Biochemist: The target is a DUF4304 domain-containing protein from Bacillota, and the binder is a nanobody.

The target sequence: MELNKTEEMAMKIIRELRGHMKNKIGSSEINNVVDDNNHRAFSINFQAYNYFCILLNYDRGRIGCSIQYGEKSFIGLENSQKWYEQADFDIFCKELQEQLELRIPDKFLEANGWK

The starting design: QVQLQESGGGLVQAGGSLRLSCAASGYLGGILSMGWYRQAPGKEREFVAAIFDDGIKLYADSVKGRFTISRDNAKNTVYLQMNSLKPEDTAVYYCAARQRIGYRTTDYWGQGTQVTVSS

Folding the sequences together gives this model.
């Protein structure tokens, strides 16, 4: 089972996210892979905090997250748009967690041991 | 050594569903991934779906939203639920596994199971 370079990048990214965020990330899927000479892109769908479905998009060096609340309905997250080659993944994950936790009731976070 | 046995193939009308199973046996330590490939007559074998040892799933664009891969660890079996089948899904479907022991990785393949989707 041999992965192309774009699929390998997507696997690395989701595994780094899971390494930083631990049990805050649930089921994860990689899809919409484009592996062309001038166009590398993919999407990662994952459950976050047992509360949200998150779409992470990578497209030609830009990486960003949005909350999916319908089949084609999304809310973009502030400060989630980064150039991947320049991103510090510790900072990226910290900012992602802050943005998501602002949208989750404190009692829910406390009940799951995240606050 | 890993041995893979597919089952569940057959003939189905377009729009129908099939569920493929792949049972793994032998020494299963170090399995990194299991998944499905398919090969239609006159075409190269192409990736369909995979599930990795940590549960991450990967789908080919052509099957996203129609096929679902899953795993039953107690039975060492991986499933491919195929819904909304189209004639272009007609192929021999192969189960594959990648195993790492030390520095060596080995790919294992099943014998394949025929899926035929009639229009």
């Amino acid at each position: 089972m041999e992965l192309n370079k774009t699929e390998e990048m997507a696997m690395k990214i989701i595994r780094e996210l899971r390494g930083h965020m631990k049990n805050k990330i649930g089921s994860s899927e990689i899809n919409n892979v484009v592996d062309d000479n001038n166009h590398r892109a993919f999407s990662i769908n994952f459950q976050a905090y047992n509360y949200f479905c998150i779409l992470l998009n990578y497209d030609r060096g830009r990486i960003g997250c949005s909350i999916q609340y319908g089949e084609k309905s999304f809310i973009g997250l502030e400060n989630s748009q980064k150039w991947y080659e320049q991103a510090d993944f510790d900072i990226f994950c910290k900012e992602l967690q802050e943005q998501l936790e602002l949208r989750i009731p404190d009692k829910f976070l406390e009940a799951n041991g995240w606050k | 050594q890993v041995q893979l046995q597919e089952s569940g193939g057959g003939l189905v009308q377009a729009g129908g569903s099939l569920r493929l199973s792949c049972a793994a046996s032998g020494y299963l330590g170090g399995i990194l991934s299991m998944g499905w490939y398919r090969q239609a007559p006159g075409k190269e074998r192409e990736f369909v779906a995979a599930i990795f040892d940590d549960g991450i799933k990967l789908y080919a664009d052509s099957v996203k939203g129609r096929f679902t891969i899953s795993r039953d660890n107690a039975k060492n079996t991986v499933y491919l639920q195929m819904n909304s089948l189209k004639p272009e899904d007609t192929a021999v479907y192969y189960c594959a596994a990648r195993q790492r022991i030390g520095y060596r990785t080995t790919d294992y393949w099943g014998q394949g199971t025929q899926v035929t989707v009639s229009s």

How does it sit on the target?

Structural biologist: Every structure and binding effect here is computed, not measured. Numbering is sequential along each chain, with no antibody scheme.

In the binder's CDR2, F52 touches target L3 and M11, while I56 lies against target M11, I14, R18 and I30. Binder D53 and D54 form salt bridges with R15 on a target helix, and the backbone of binder K57 pairs with a target strand at S28 and I30. Binder R98 and D107, in CDR3, hydrogen-bond to the backbone of target M1.

Biochemist: If we changed F to M at position 52 and I to T at position 56, would binding suffer?

Structural biologist: No, it is predicted to improve. The flexible M52 keeps target L3 and M11 and adds M1. T56 gives up target R18 but hydrogen-bonds to S28, and binder D54 switches its salt bridge from target R15 to R18. Either mutation could be responsible, and both carry forward.

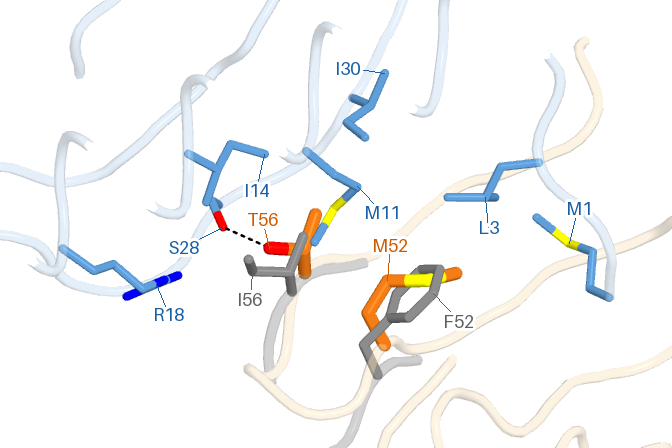
F to M at position 52 and I to T at position 56, with old side chains gray, new ones orange, and target residues including M11 and S28 blue. Only one of the repeated predictions is pictured each time, with dashes for its possible hydrogen bonds; the text counts only contacts that most of the models share.

Biochemist: How would T to I at position 56 and Y to S at position 103 change the interaction?

Structural biologist: They are expected to weaken it relative to the best design so far. Isoleucine has no hydroxyl for target S28, and binder D54 returns from target R18 to R15. Binder position 103 makes no lasting contact either way, though an indirect effect is possible. Neither mutation stays.

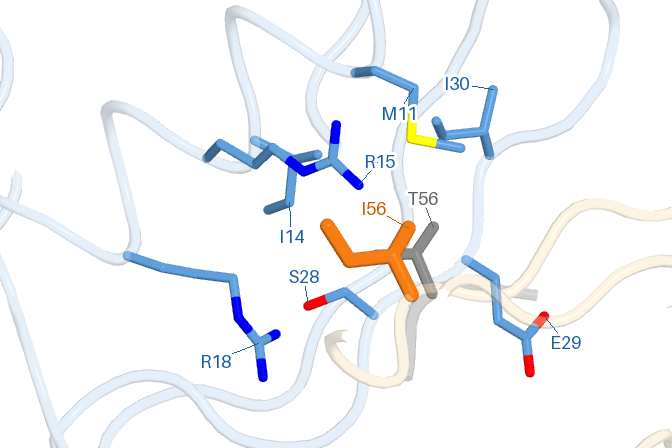
T to I at position 56, with target I14, R18 and S28.

Biochemist: What's the verdict on D to L at position 54 and K to Q at position 57?

Structural biologist: Unfavourable, with much weaker predicted binding, so both are dropped. Leucine cannot form the salt bridge to target R18, which may matter, but this design has no reliable placement from which to read contacts.

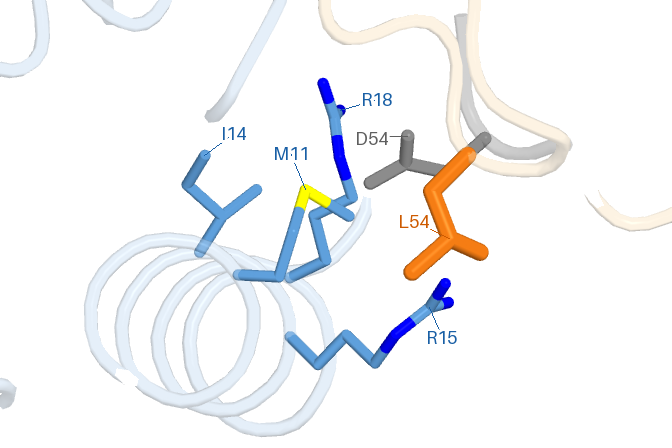
D to L at position 54, laid onto the earlier pose near target R15 and R18.

Biochemist: What consequence do G to Y at position 55 and R to K at position 98 have?

Structural biologist: Predicted binding becomes weaker, and neither is kept. Position 55 only grazes target S28 with either residue. K98 still touches target M1 but loses the hydrogen bond to its backbone and the contact with E2, perhaps because lysine lacks arginine's reach.

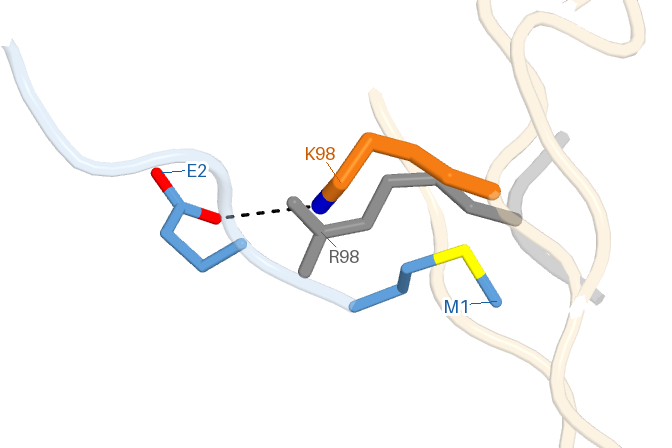
R to K at position 98, with target M1 and E2.

Biochemist: With T to I at position 56 and R to Y at position 98, would binding suffer?

Structural biologist: Yes, it is predicted to, so both are discarded. I56 touches more of the target helix but loses the hydrogen bond to target S28, and Y98 loses the one to target M1. Extra packing apparently doesn't repay those polar contacts.

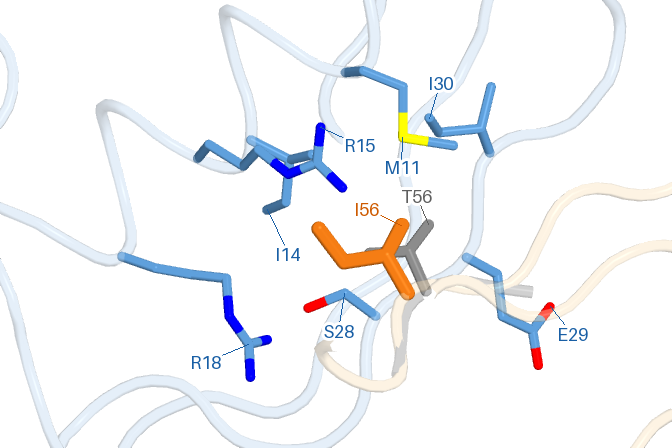
T to I at position 56, with target R15, R18 and S28.

Biochemist: How would M to F at position 52 and K to T at position 57 change the interaction?

Structural biologist: They would weaken it greatly in the model, and neither stays. F52 loses target M1, while T57 keeps the strand pairing and adds a hydrogen bond to target E29. Such modest changes don't explain so large a drop.

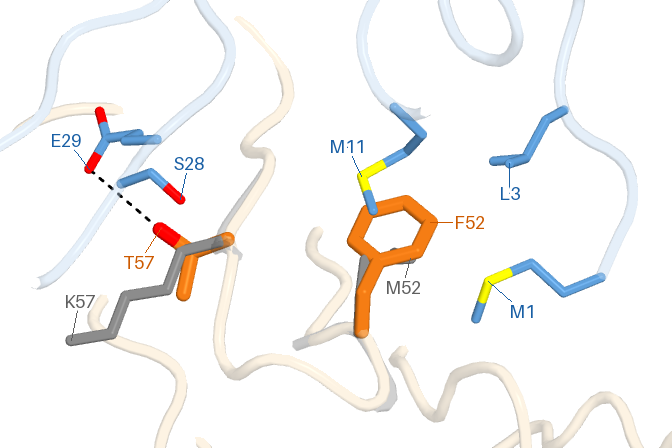
M to F at position 52 and K to T at position 57, with target M1, M11 and E29.

Biochemist: What's the verdict on K to R at position 57 and T to Y at position 105?

Structural biologist: Favourable: predicted binding improves, and both join the best design so far. R57 makes the same backbone bonds, and position 105 has no stable contact before or after. Binder K64 gains target N31, while binder R98 loses its hydrogen bond to target M1. The contacts leave the gain unexplained.

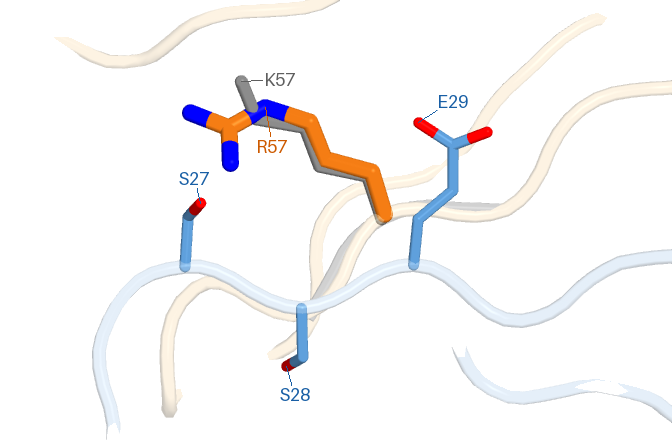
K to R at position 57, with target S27, S28 and E29.

Biochemist: What do S to Y at position 33 and R to V at position 98 do to binding?

Structural biologist: It becomes much weaker in the prediction, so neither is kept. Where serine brushed target M1, Y33 reaches L3 and M11, but the short V98 loses target M1 and E2. Binder F47 and A50 also let go of M1, so the target's N-terminus may be less well held.

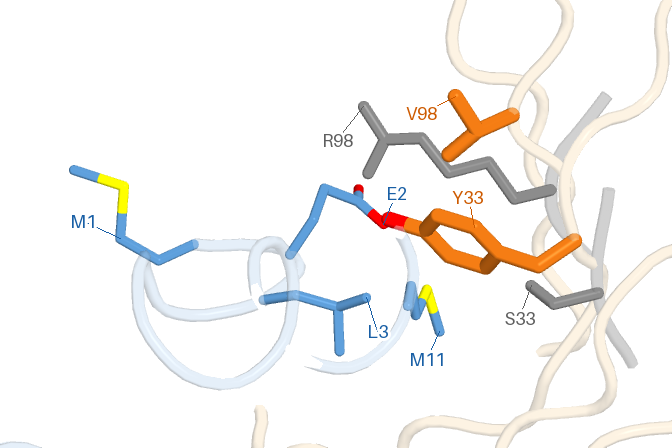
S to Y at position 33 and R to V at position 98, with target M1, E2, L3 and M11.

Biochemist: If we changed L to I at position 58 and D to P at position 107, would binding suffer?

Structural biologist: Yes, severely by this prediction, and both are dropped. I58 keeps target I30 but loses E7, possibly because it branches closer to the backbone. P107 loses a glancing contact with target M1. Their effects can't be separated here.

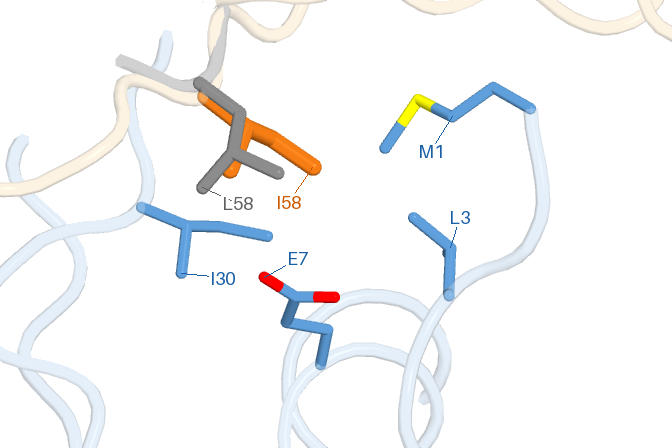
L to I at position 58, with target E7 and I30.

Biochemist: How would M to H at position 52 and D to W at position 53 change the interaction?

Structural biologist: They are expected to weaken it sharply, and neither stays. No dependable pose emerges. Polar histidine may suit target M11 less than methionine does, and tryptophan adds bulk at a position that had no lasting contact.

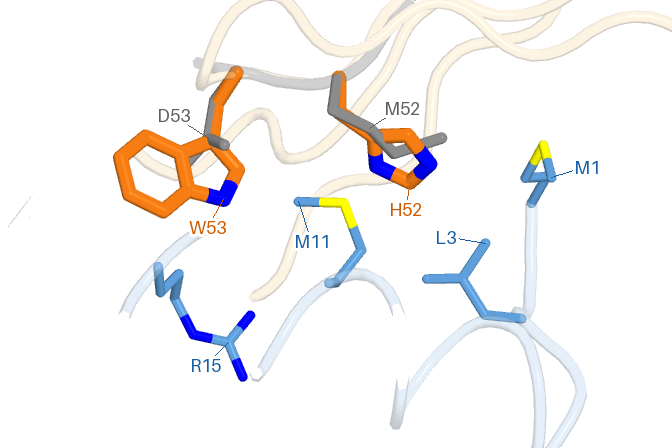
M to H at position 52 and D to W at position 53, laid onto the earlier pose near target M11 and R15.

Biochemist: What's the verdict on T to I at position 56 and R to Y at position 98, now alongside binder R57 and Y105?

Structural biologist: Unfavourable, with far weaker computed binding, so the pair is discarded. Y98 preserves the contacts with target M1 and E2. The lost bonds from binder T56 to target S28 and from binder D54 to target R18 seem likelier causes.

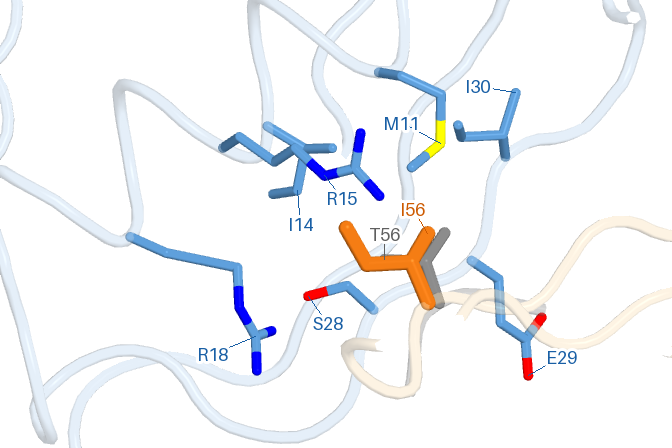
T to I at position 56, with target R18, S28 and I30.

Biochemist: What follows from S to R at position 33 and R to Y at position 57?

Structural biologist: Modelled binding becomes much weaker, and neither is kept. R33 hydrogen-bonds to the backbone of target M1, and Y57 adds target E29 to its strand pairing. Binder F47 and A50 lose M1, however, so the long arginine may displace it from the framework.

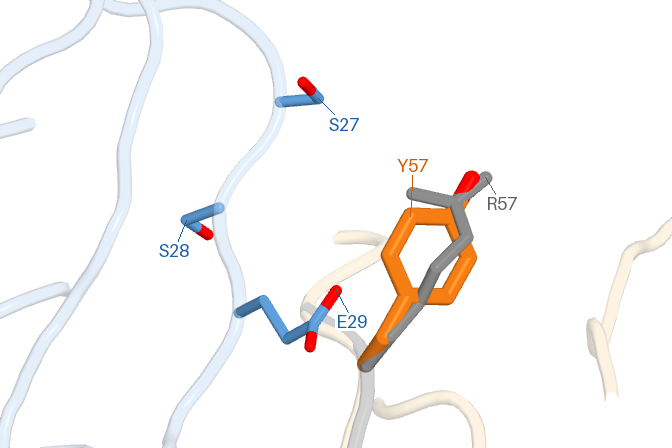
R to Y at position 57, with target S27, S28 and E29.

Biochemist: With T to I at position 56 and R to K at position 57, would binding suffer?

Structural biologist: Yes, a large loss is predicted, so both are dropped. K57 keeps the backbone pairing and touches target E29. I56 again loses the bond to target S28 and leans on R18, perhaps keeping that arginine from binder D54.

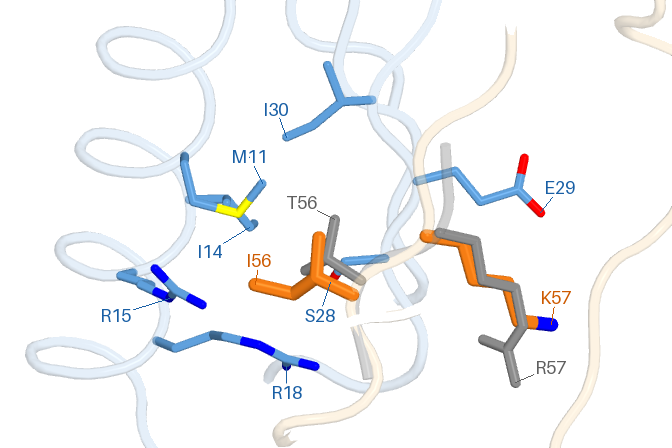
T to I at position 56 and R to K at position 57, with target R18, S28 and E29.

Biochemist: How would M to W at position 52 and T to Q at position 56 change the interaction?

Structural biologist: They would weaken it greatly in the model, and neither stays. Both old side chains touch target M11, so larger ones might crowd the helix, but the pose is too uncertain to tell.

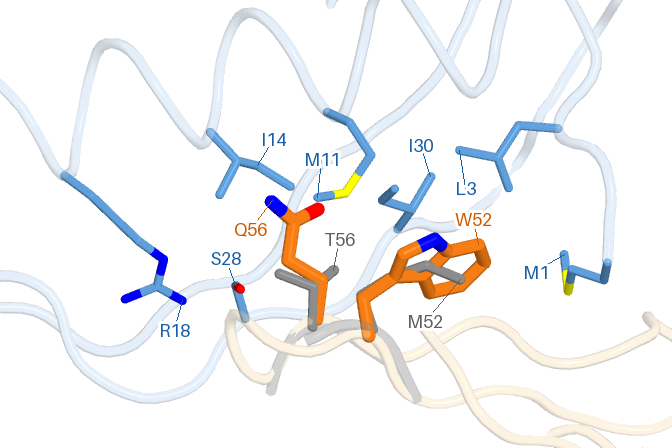
M to W at position 52 and T to Q at position 56, laid onto the earlier pose near target M11, I14 and S28.

Biochemist: What's the verdict on T to V at position 56 and R to L at position 57?

Structural biologist: Unfavourable, with much weaker predicted binding, so both are discarded. Valine has threonine's shape without the hydroxyl that bonds to target S28. That is suggestive, but leucine also removes a charge, and the binder cannot be placed reliably.

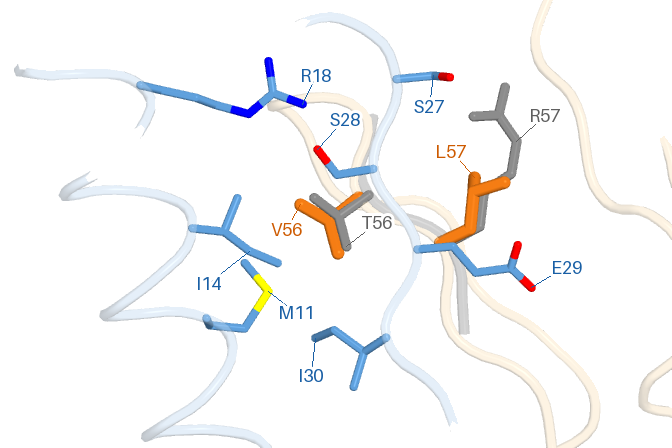
T to V at position 56 and R to L at position 57, with target S28, E29 and I30.

Biochemist: What consequence do L to D at position 32 and D to P at position 107 have?

Structural biologist: Predicted binding becomes stronger, and both carry forward. Leucine had no stable contact, whereas D32 meets target R15 through a salt bridge and a backbone hydrogen bond. P107, like the aspartate, only brushes target M1. The pose shifts: binder S33 gains target M11, binder Y37 hydrogen-bonds to target E7, and binder F47 and A50 leave target M1. The new charge pair is a plausible cause, though it isn't isolated.

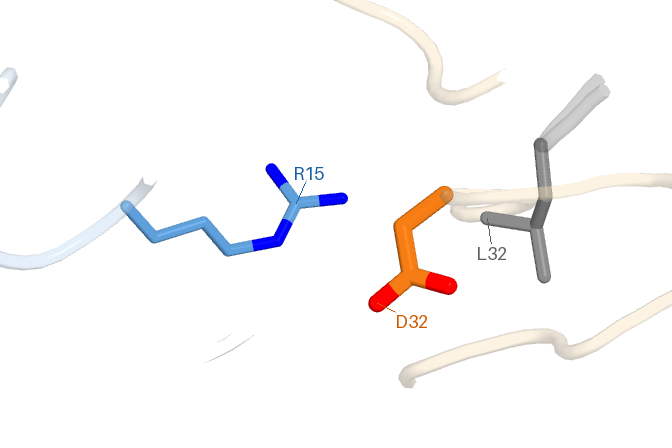
L to D at position 32, with target R15.

Biochemist: If we changed D to L at position 54 and R to K at position 57, would binding suffer?

Structural biologist: Yes, heavily in the prediction, and neither is kept. L54 touches target R18 but cannot pair with its charge. K57 adds a backbone bond to target S28, yet the binder moves, and its D32 and Y37 lose hydrogen bonds to target R15 and E7 respectively.

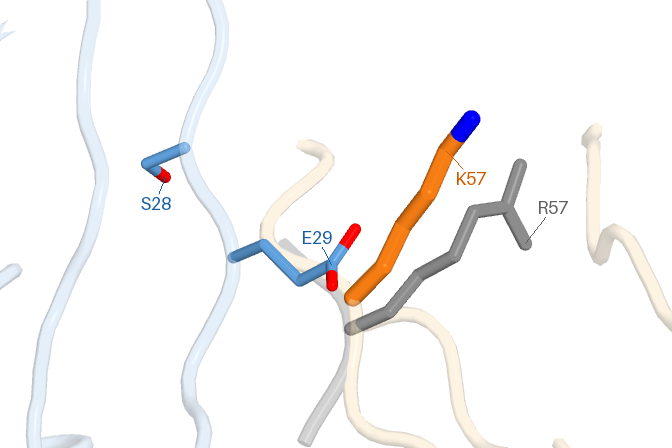
R to K at position 57, with target S28 and E29.

Biochemist: How would D to T at position 32 and M to Y at position 52 change the interaction?

Structural biologist: They are expected to weaken it greatly, so both are dropped. As the pose shifts, neutral T32 loses target R15, and Y52 touches only target M11, where methionine also reached I14 and R15. Lost charge pairing and poorer fit may both contribute.

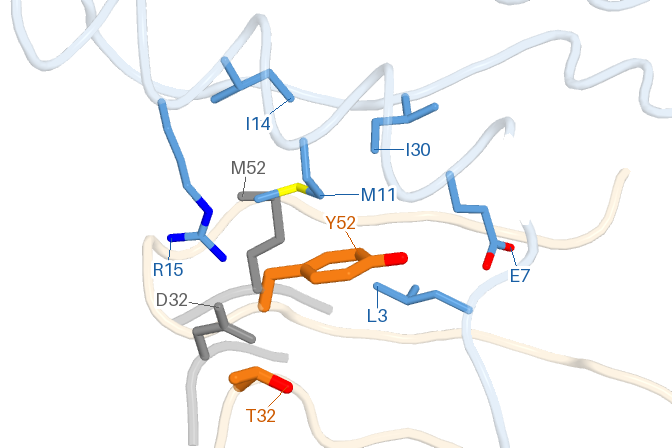
D to T at position 32 and M to Y at position 52, with target M11, I14 and R15.

Biochemist: Which design is best overall?

Structural biologist: The one carrying D32, M52, T56, R57, Y105 and P107. It is predicted to bind far better than the start, with a confidently modelled interface.

Its sequence: QVQLQESGGGLVQAGGSLRLSCAASGYLGGIDSMGWYRQAPGKEREFVAAIMDDGTRLYADSVKGRFTISRDNAKNTVYLQMNSLKPEDTAVYYCAARQRIGYRYTPYWGQGTQVTVSS

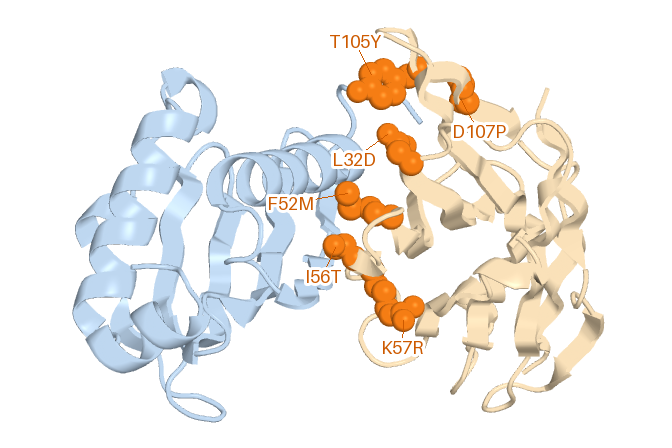
The whole final complex, with the target pale blue, the binder pale orange, and side chains that differ from the start as orange spheres.

Biochemist: So what does this target want from a binder?

Structural biologist: The predictions favour acidic side chains facing the helix's arginines: binder D32 and D53 for target R15, and binder D54 for target R18. They also favour flexible, nonpolar methionine at position 52, against target M11 and I14, and small, hydroxyl-bearing threonine at position 56, bonded to target S28. Binder R57, Y59 and D61 pair with the target backbone between I30 and V33, binder L58 covers target M11 and I30, and binder Y37 bonds to target E7.

They disfavour rings at binder position 52, leucine at 54, and isoleucine, valine or glutamine at 56. Designs that enlarge binder S33 or replace binder R98 also fare worse. Because the mutations come in pairs, each of these preferences is an inference.